# Shaping a minibinder against a Dabb family protein

The target is a Dabb family protein from Betaproteobacteria, or possibly one domain of it. Its binding site consists mostly of helix and adjoining loops.

Target sequence: MAIKHIVLVKFNGEASEGKIAELSKAFAELQFKIKGITAFEAGVNESPEGLNRGLTHAFVMSFVDGAARDAYLPHEQHQAFVSNLKPYLDDVLVVDYSL

The starting binder has 90 residues: SHNGLGLADPFASAEEKREAARYWFRRIKRRSKSLEDFRRAIIYMIENLKDLGRFRDEENREVFVAALREVLREGEEELLRELEEKVYRD

This is the structural model for those sequences.
């Protein structure tokens, strides 16, 4: 069953617009480095309801199945990306679901 | 608590690499709905590590297989043998 991996973040004051663009591109580029990723999309929250709890950016990564998602999590290049991302985050929320 | 398997880290001991691999294999096995799902996840990991050249190092192959042996139970020996063969095959 395919997986949606949804990552919502709040960037902190160390994250310039240029850094955010750089990190967003690096996240997207993981699909070309790690097997089993079938799609990636990202966006800035534009919901006017004020229910985003301070999370400003959404990243959605699709996997062909749960096995691909499970192997992605400890993958070196994913972990290197996480290490580059973490210093710029105030908060993160992650939701995975199967289709 | 673990940042991957550490197979690229020149400062990680064989024991640290084995513990990290065991941690991730146990998490994957607990979430897997079947032994077949576990098998597919480990095959993805093996293929990823081969693409990165990590299994050119004999220690890394030994560590990976040792961690699998610790996680797979009695009655799962055929799977262990299959995965070991994939680790060692070019």
């Amino acid at each position: 069953m395919a997986i949606k991996h949804i990552v919502l973040v709040k960037f902190n004051g160390e994250a310039s617009e240029g850094k955010i663009a750089e990190l967003s591109k690096a996240f997207a580029e993981l699909q070309f480095k790690i097997k089993g990723i079938t799609a990636f999309e990202a966006g800035v929250n534009e919901s006017p309801e004020g229910l985003n709890r301070g999370l400003t950016h959404a990243f959605v990564m699709s996997f062909v199945d749960g096995a691909a998602r499970d192997a992605y999590l400890p993958h070196e290049q994913h972990q290197a990306f996480v290490s580059n991302l973490k210093p710029y985050l105030d908060d993160v929320l992650v939701v995975d679901y199967s289709l | 608590s673990h940042n991957g398997l550490g197979l690229a880290d020149p400062f990680a001991s064989a024991e640290e690499k084995r513990e990290a691999a065991r941690y991730w294999f146990r998490r994957i096995k607990r979430r897997s709905k079947s032994l077949e799902d576990f098998r597919r996840a480990i095959i993805y990991m093996i293929e990823n590590l081969k693409d990165l050249g990590r299994f050119r190092d004999e220690e890394n192959r030994e560590v990976f297989v040792a961690a699998l042996r610790e996680v797979l139970r009695e009655g799962e020996e055929e799977l262990l043998r299959e995965l070991e063969e994939k680790v060692y095959r070019d």

On the target, the site runs from Val64 to Gln79 and takes in Lys35, Gly36 and Ser98. The binder meets it with an N-terminal loop, helix 1, helix 2 and the loop just beyond. All the structures and binding outcomes here are computed, and none is measured. Each step makes one or two swaps in the binder and is compared with the current lead, the best design up to that point.

## Helix 1 and the near end of helix 2

Does W24V with I28H, both in helix 1, make the binder stick better? No, predicted binding is far worse. In the starting design, Trp24 rests against the target's Leu73 and Pro74, and Ile28 against its Asp70. The variant cannot be placed reliably on the target. Valine offers much less surface than tryptophan, and histidine is more polar than isoleucine, so either could undermine this patch.

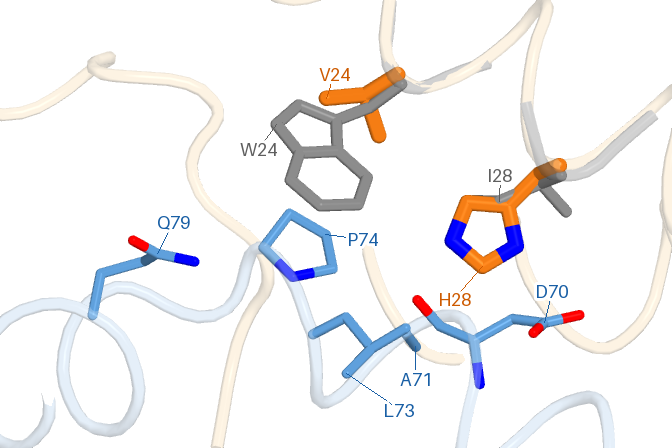
W24V and I28H overlaid on the earlier pose near target Asp70, Leu73 and Pro74, with old side chains gray, new ones orange and target residues blue. Here and below, any dashes link polar atoms that lie close in one sampled model; only those that persist from model to model count as bonds in the text.

Would D37S, in helix 2, strengthen the grip? Yes, the predicted grip is stronger, and this variant becomes the current lead. Aspartate and serine both merely graze the target's Ala67, so the contacts offer no explanation. Removing a negative charge near the target's acidic Asp65 and Asp70 may help.

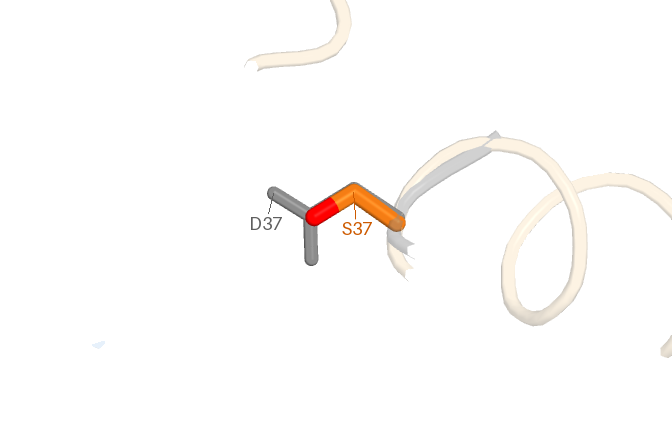
D37S, with no target residue close enough to draw.

## Helix 2 and the flanking loops

True or false: N48D with V63I binds about as well as the current lead? False, it is predicted to bind worse. In helix 2, Asn48 lies against the target's His75. Aspartate keeps that contact and adds a salt bridge to the target's Lys35. Position 63, in helix 3, has no lasting target contact with either side chain, so nothing at the interface obviously accounts for the loss.

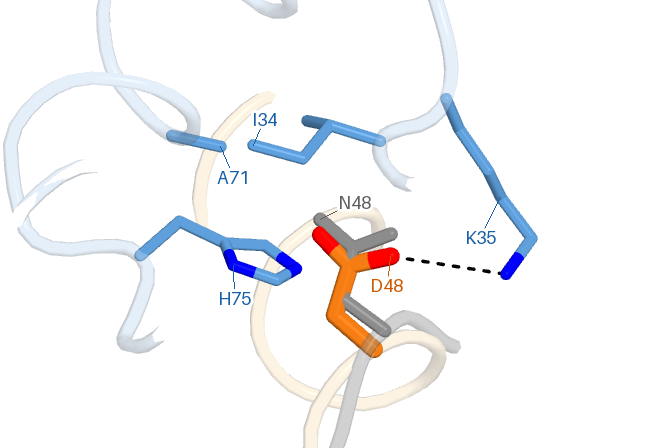
N48D with target Lys35, Ala71 and His75.

Does pairing A8V with A41E improve binding? No, the modelled binding is far worse. Ala8, in the N-terminal loop, only brushes the target's Glu76, while Ala41 in helix 2 sits against its Ala67. No dependable binding pose emerges for the variant. Glutamate may be too long and too charged for the space beside Ala67, although A8V could contribute.

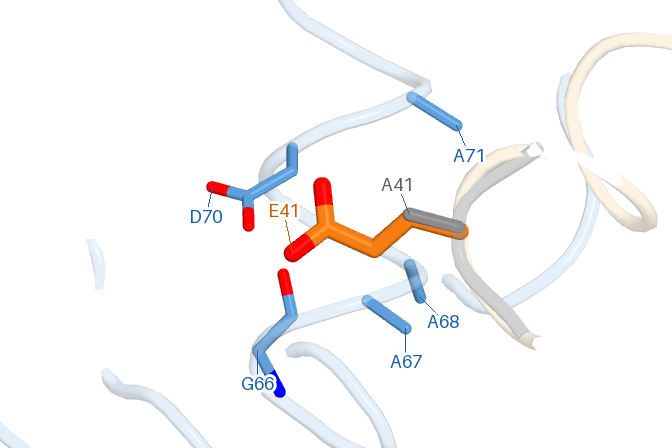
A41E overlaid on the earlier pose near target Ala67, Ala68 and Asp70.

Would D51P tighten the binder's hold? No, the computed hold is much weaker. Asp51 forms a salt bridge with the target's Lys35, whereas proline keeps no consistent target contact. Proline also lacks the backbone NH used in helical hydrogen bonding, so it may distort the end of helix 2.

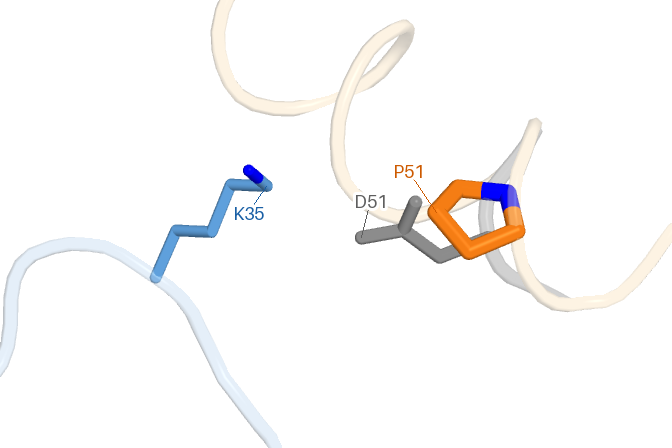
D51P with target Lys35.

Suppose we claim that N3Y with N48Q leaves binding about the same. True or false? False, predicted binding falls sharply. The binder's Asn3 skims the target's Gln79, and its Asn48 lies against His75. With both enlarged, the complex has no trustworthy pose, and we cannot tell which swap is responsible.

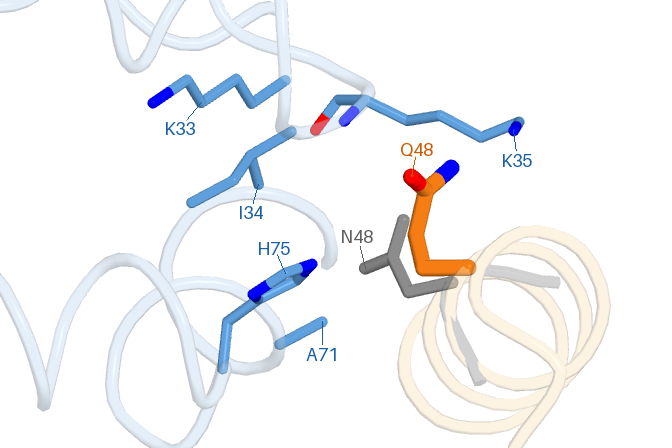
N48Q overlaid on the earlier pose near target Lys35, Ala71 and His75.

Does N48D alone make the binder stick better? No, it is predicted to bind worse. Again the aspartate stays against the target's His75 and gains a salt bridge to Lys35, so the earlier loss did not require V63I. Perhaps stripping water from a charged group costs more than the bridge repays, especially with the binder's Asp51 already serving that lysine.

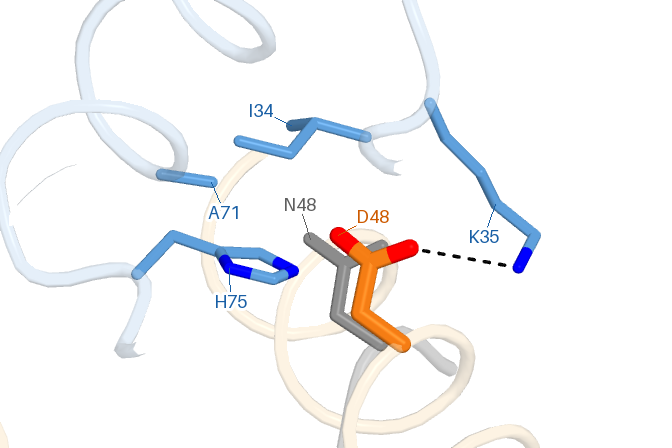
N48D with target Ile34, Lys35, Ala71 and His75.

Would the loop swaps N3Q and R54E strengthen the grip? No, the modelled grip weakens. Gln3 skims the target's Gln79 just as asparagine does. Position 54, however, trades a salt bridge with the target's Glu76 for a negative charge close to it. Repulsion is the likelier cause, though R54E is not tested alone.

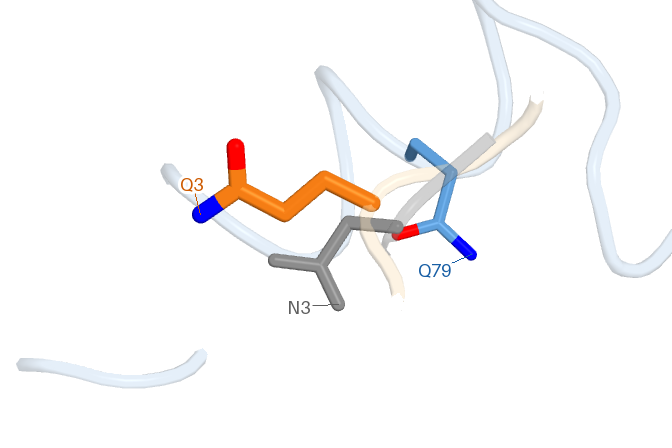
N3Q with target Gln79.

True or false: E47Q, in helix 2, binds about as well as the current lead? False, its predicted binding is far worse. Glutamate and glutamine both lie against the target's Lys35, so the contacts do not show why. Their shapes are nearly identical, which suggests that the negative charge matters here, even without a salt bridge.

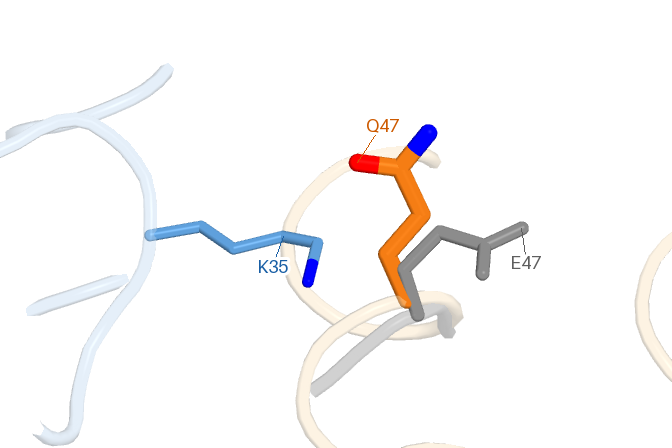
E47Q with target Lys35.

Does F11E together with N48D improve binding? Yes, predicted binding improves, and both swaps enter the current lead. Asp48 once more bridges to the target's Lys35 and retains the His75 contact that asparagine makes. Since N48D alone does worse on the same lead, F11E makes the difference, at least alongside Asp48. Yet neither side chain at position 11 contacts the target consistently, so the effect is probably indirect, perhaps through the shape of the N-terminal loop.

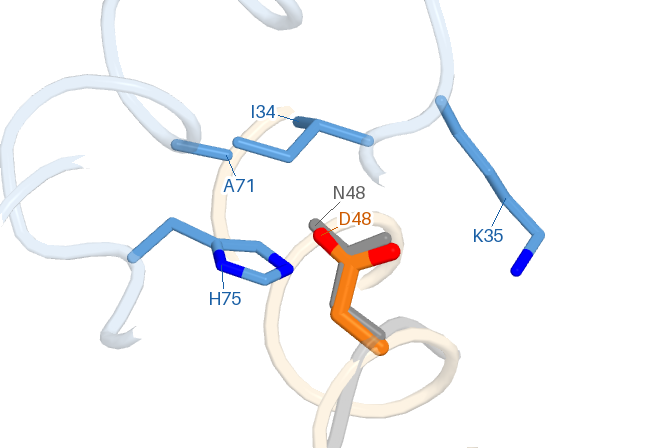
N48D shown among target Lys35, Ala71 and His75.

Would R40V with D48Y, both in helix 2, give a firmer grip? No, the computed grip is far weaker. Arg40 has a salt bridge to the target's Asp65, whereas valine leans on Ala67. Tyr48 touches the target's Ala71 and His75 but cannot keep aspartate's bridge to Lys35. The binder's Asp51 loses its bridge too, while its Arg54 settles against Glu76. The added packing apparently cannot replace the lost charge pairing.

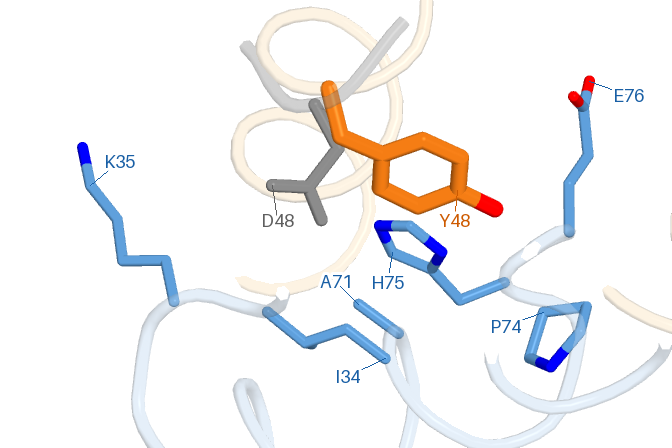
D48Y with target Lys35, Ala71 and His75.

Is it true that E47S with L52Q, again in helix 2, binds about as well as the current lead? No, it is predicted to bind far worse. Glu47 by now only grazes the target's Lys35, while serine sits against it and forms a hydrogen bond. Gln52 exchanges leucine's packing on the target's Glu76 for a hydrogen bond to His75, and the binder's Asp48 loses its salt bridge. These hydrogen bonds seem a poor substitute for charge and nonpolar surface.

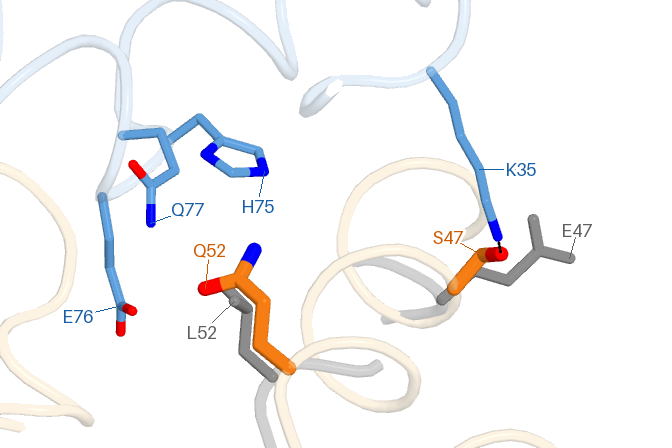
L52Q and E47S with target Lys35, His75 and Glu76.

## Across the site, from Ala67 to Gln79

Does G4T with R31H make the binder stick better? Yes, modelled binding improves, and the pair is carried into the current lead. Gly4 has only glancing contact with the target's Pro74 and Gln79, whereas threonine nestles against Glu76 and Gln79. The binder's Asn3 and Leu5 also settle onto Gln79 and Pro74, respectively. In helix 1, Arg31 puts a positive charge near the target's Arg69, while the largely neutral histidine hydrogen-bonds to it. A better seated loop and relief of repulsion could both contribute.

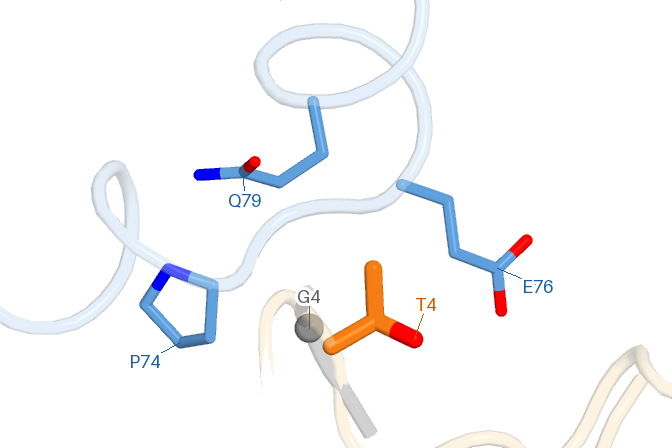
G4T with target Pro74, Glu76 and Gln79.

Would T4W with R54N strengthen the grip? No, the predicted grip is much weaker. Tryptophan gives up threonine's packing on the target's Glu76 and Gln79, and only brushes Pro74 and Glu76. Asn54 hardly reaches Glu76, losing both arginine's packing and its salt bridge. The binder's Asp48 gains packing on Lys35, but its His31 loses the bond to Arg69. Loosening both contacts with Glu76 plausibly drives the decline.

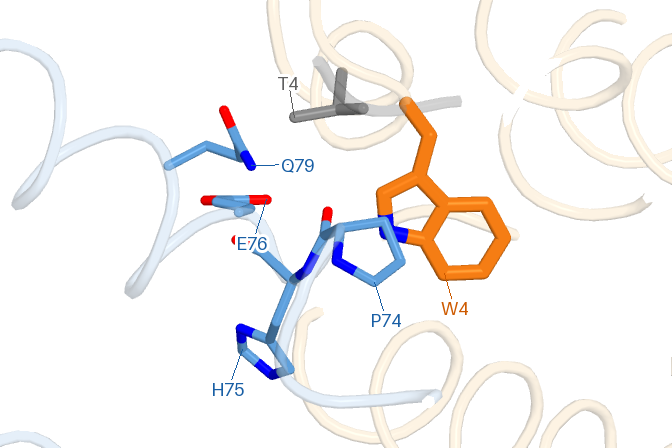
T4W with target Pro74, Glu76 and Gln79.

True or false: A41S binds about as well as the current lead? False, computed binding is worse. Serine sits against the target's Ala67 as alanine does, but the binder's His31 loses its hydrogen bond to Arg69. A hydroxyl may suit this nonpolar spot less well than a plain methyl group.

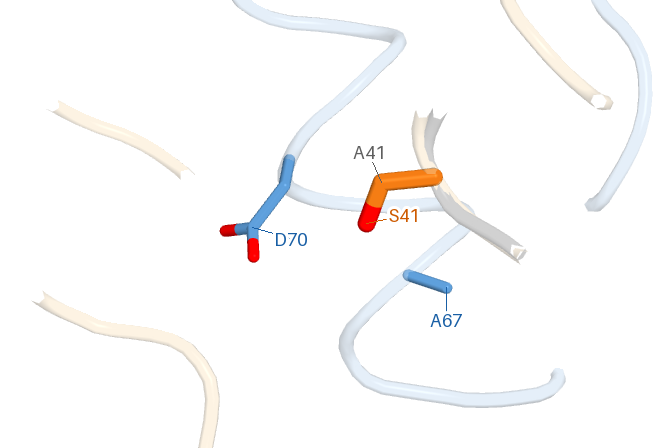
A41S with target Ala67 and Asp70.

Does D51Y improve binding? No, it is predicted to make binding worse. Tyrosine loses aspartate's salt bridge to the target's Lys35 and finds no stable contact. The binder's Glu47 picks up a bridge to that lysine, but Asp48 loses its own, and Leu52 comes off the target's Glu76. Proline and tyrosine both do worse here, which suggests that the carboxylate matters.

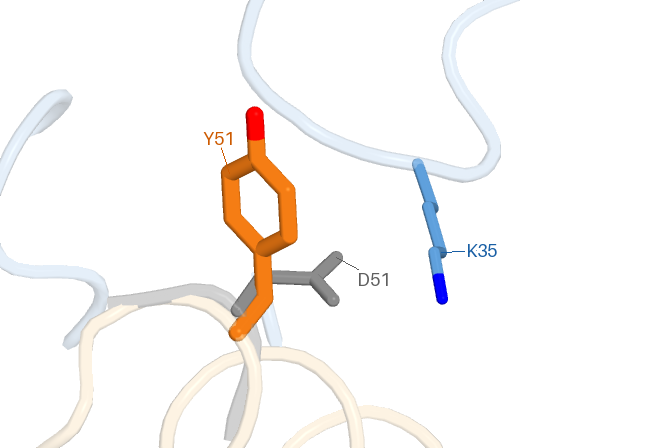
D51Y with target Lys35.

Would the conservative swaps I28L and R54K firm up the grip? No, the modelled grip weakens greatly. Leu28 rests on the target's Asp70 as isoleucine does. Lys54 keeps the salt bridge to Glu76 but lacks arginine's packing. Elsewhere in the binder, Asn3 gains a backbone hydrogen bond to Gln79 and Ala8 meets Glu76, while Thr4 leaves Glu76 and His31 loses its bond to Arg69. Shape seems to matter as well as charge, though neither swap is isolated.

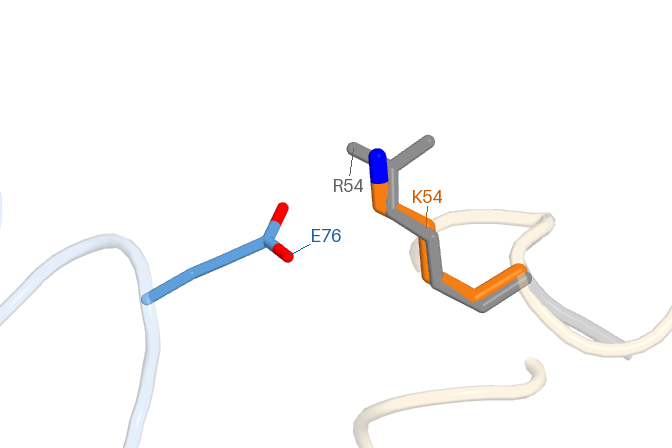
R54K with target Glu76.

True or false: S32Y with L52F binds about as well as the current lead? False, predicted binding is far worse. Ser32, in the loop after helix 1, just skims the target's Asp70, and Leu52 lies against its Glu76. The variant yields no reliable pose. Either aromatic ring could crowd the interface.

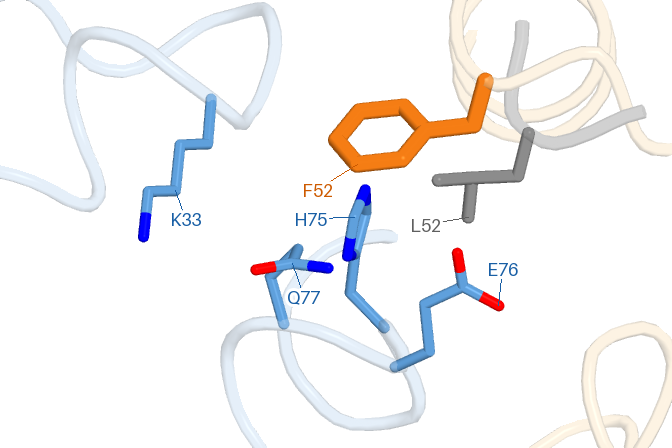
L52F overlaid on the earlier pose near target His75, Glu76 and Gln77.

## The whole interface

The best design overall carries G4T, F11E, R31H, D37S and N48D. It is predicted to bind far better than the starting design, with a confidently modelled interface.

Its sequence is: SHNTLGLADPEASAEEKREAARYWFRRIKRHSKSLESFRRAIIYMIEDLKDLGRFRDEENREVFVAALREVLREGEEELLRELEEKVYRD

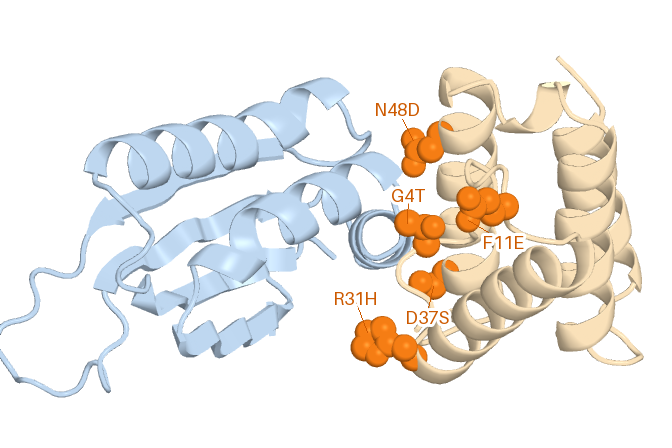
The final complex, with the target pale blue, the binder pale orange and side chains that differ from the start as orange spheres.

The predictions favor a closely fitted, mostly nonpolar center. The binder's Trp24 covers the target's Leu73 and Pro74, Leu5 meets Pro74, and Ile28 rests on Asp70. In helix 2, a small Ala41 faces the target's Ala67, Met45 meets Ala71, and Tyr44 spans Lys35, Ala67, Ala68 and Ala71. Positions 5, 44 and 45 are never varied, so their roles rest on the modelled contacts alone.

Around this center, the predictions favor complementary charges. The target's Lys35 suits acidic binder residues at 47 and 51, while Asp48 is favored only in company with Glu11. The target's Asp65 pairs with Arg40, and its Glu76 takes Arg54, flanked by Leu52 and Thr4. The binder's Asn3 lies on Gln79, His31 offers Arg69 a hydrogen bond, and serine does better than aspartate at 37.

They disfavor proline at 51, polar side chains at 41 and loss of the charge at 47. From paired swaps, and so less certainly, they also disfavor new aromatic rings at 3, 4, 32, 48 or 52, a smaller residue at 24 and any tested replacement for Arg54. An added salt bridge or hydrogen bond does not by itself ensure better predicted binding to this target.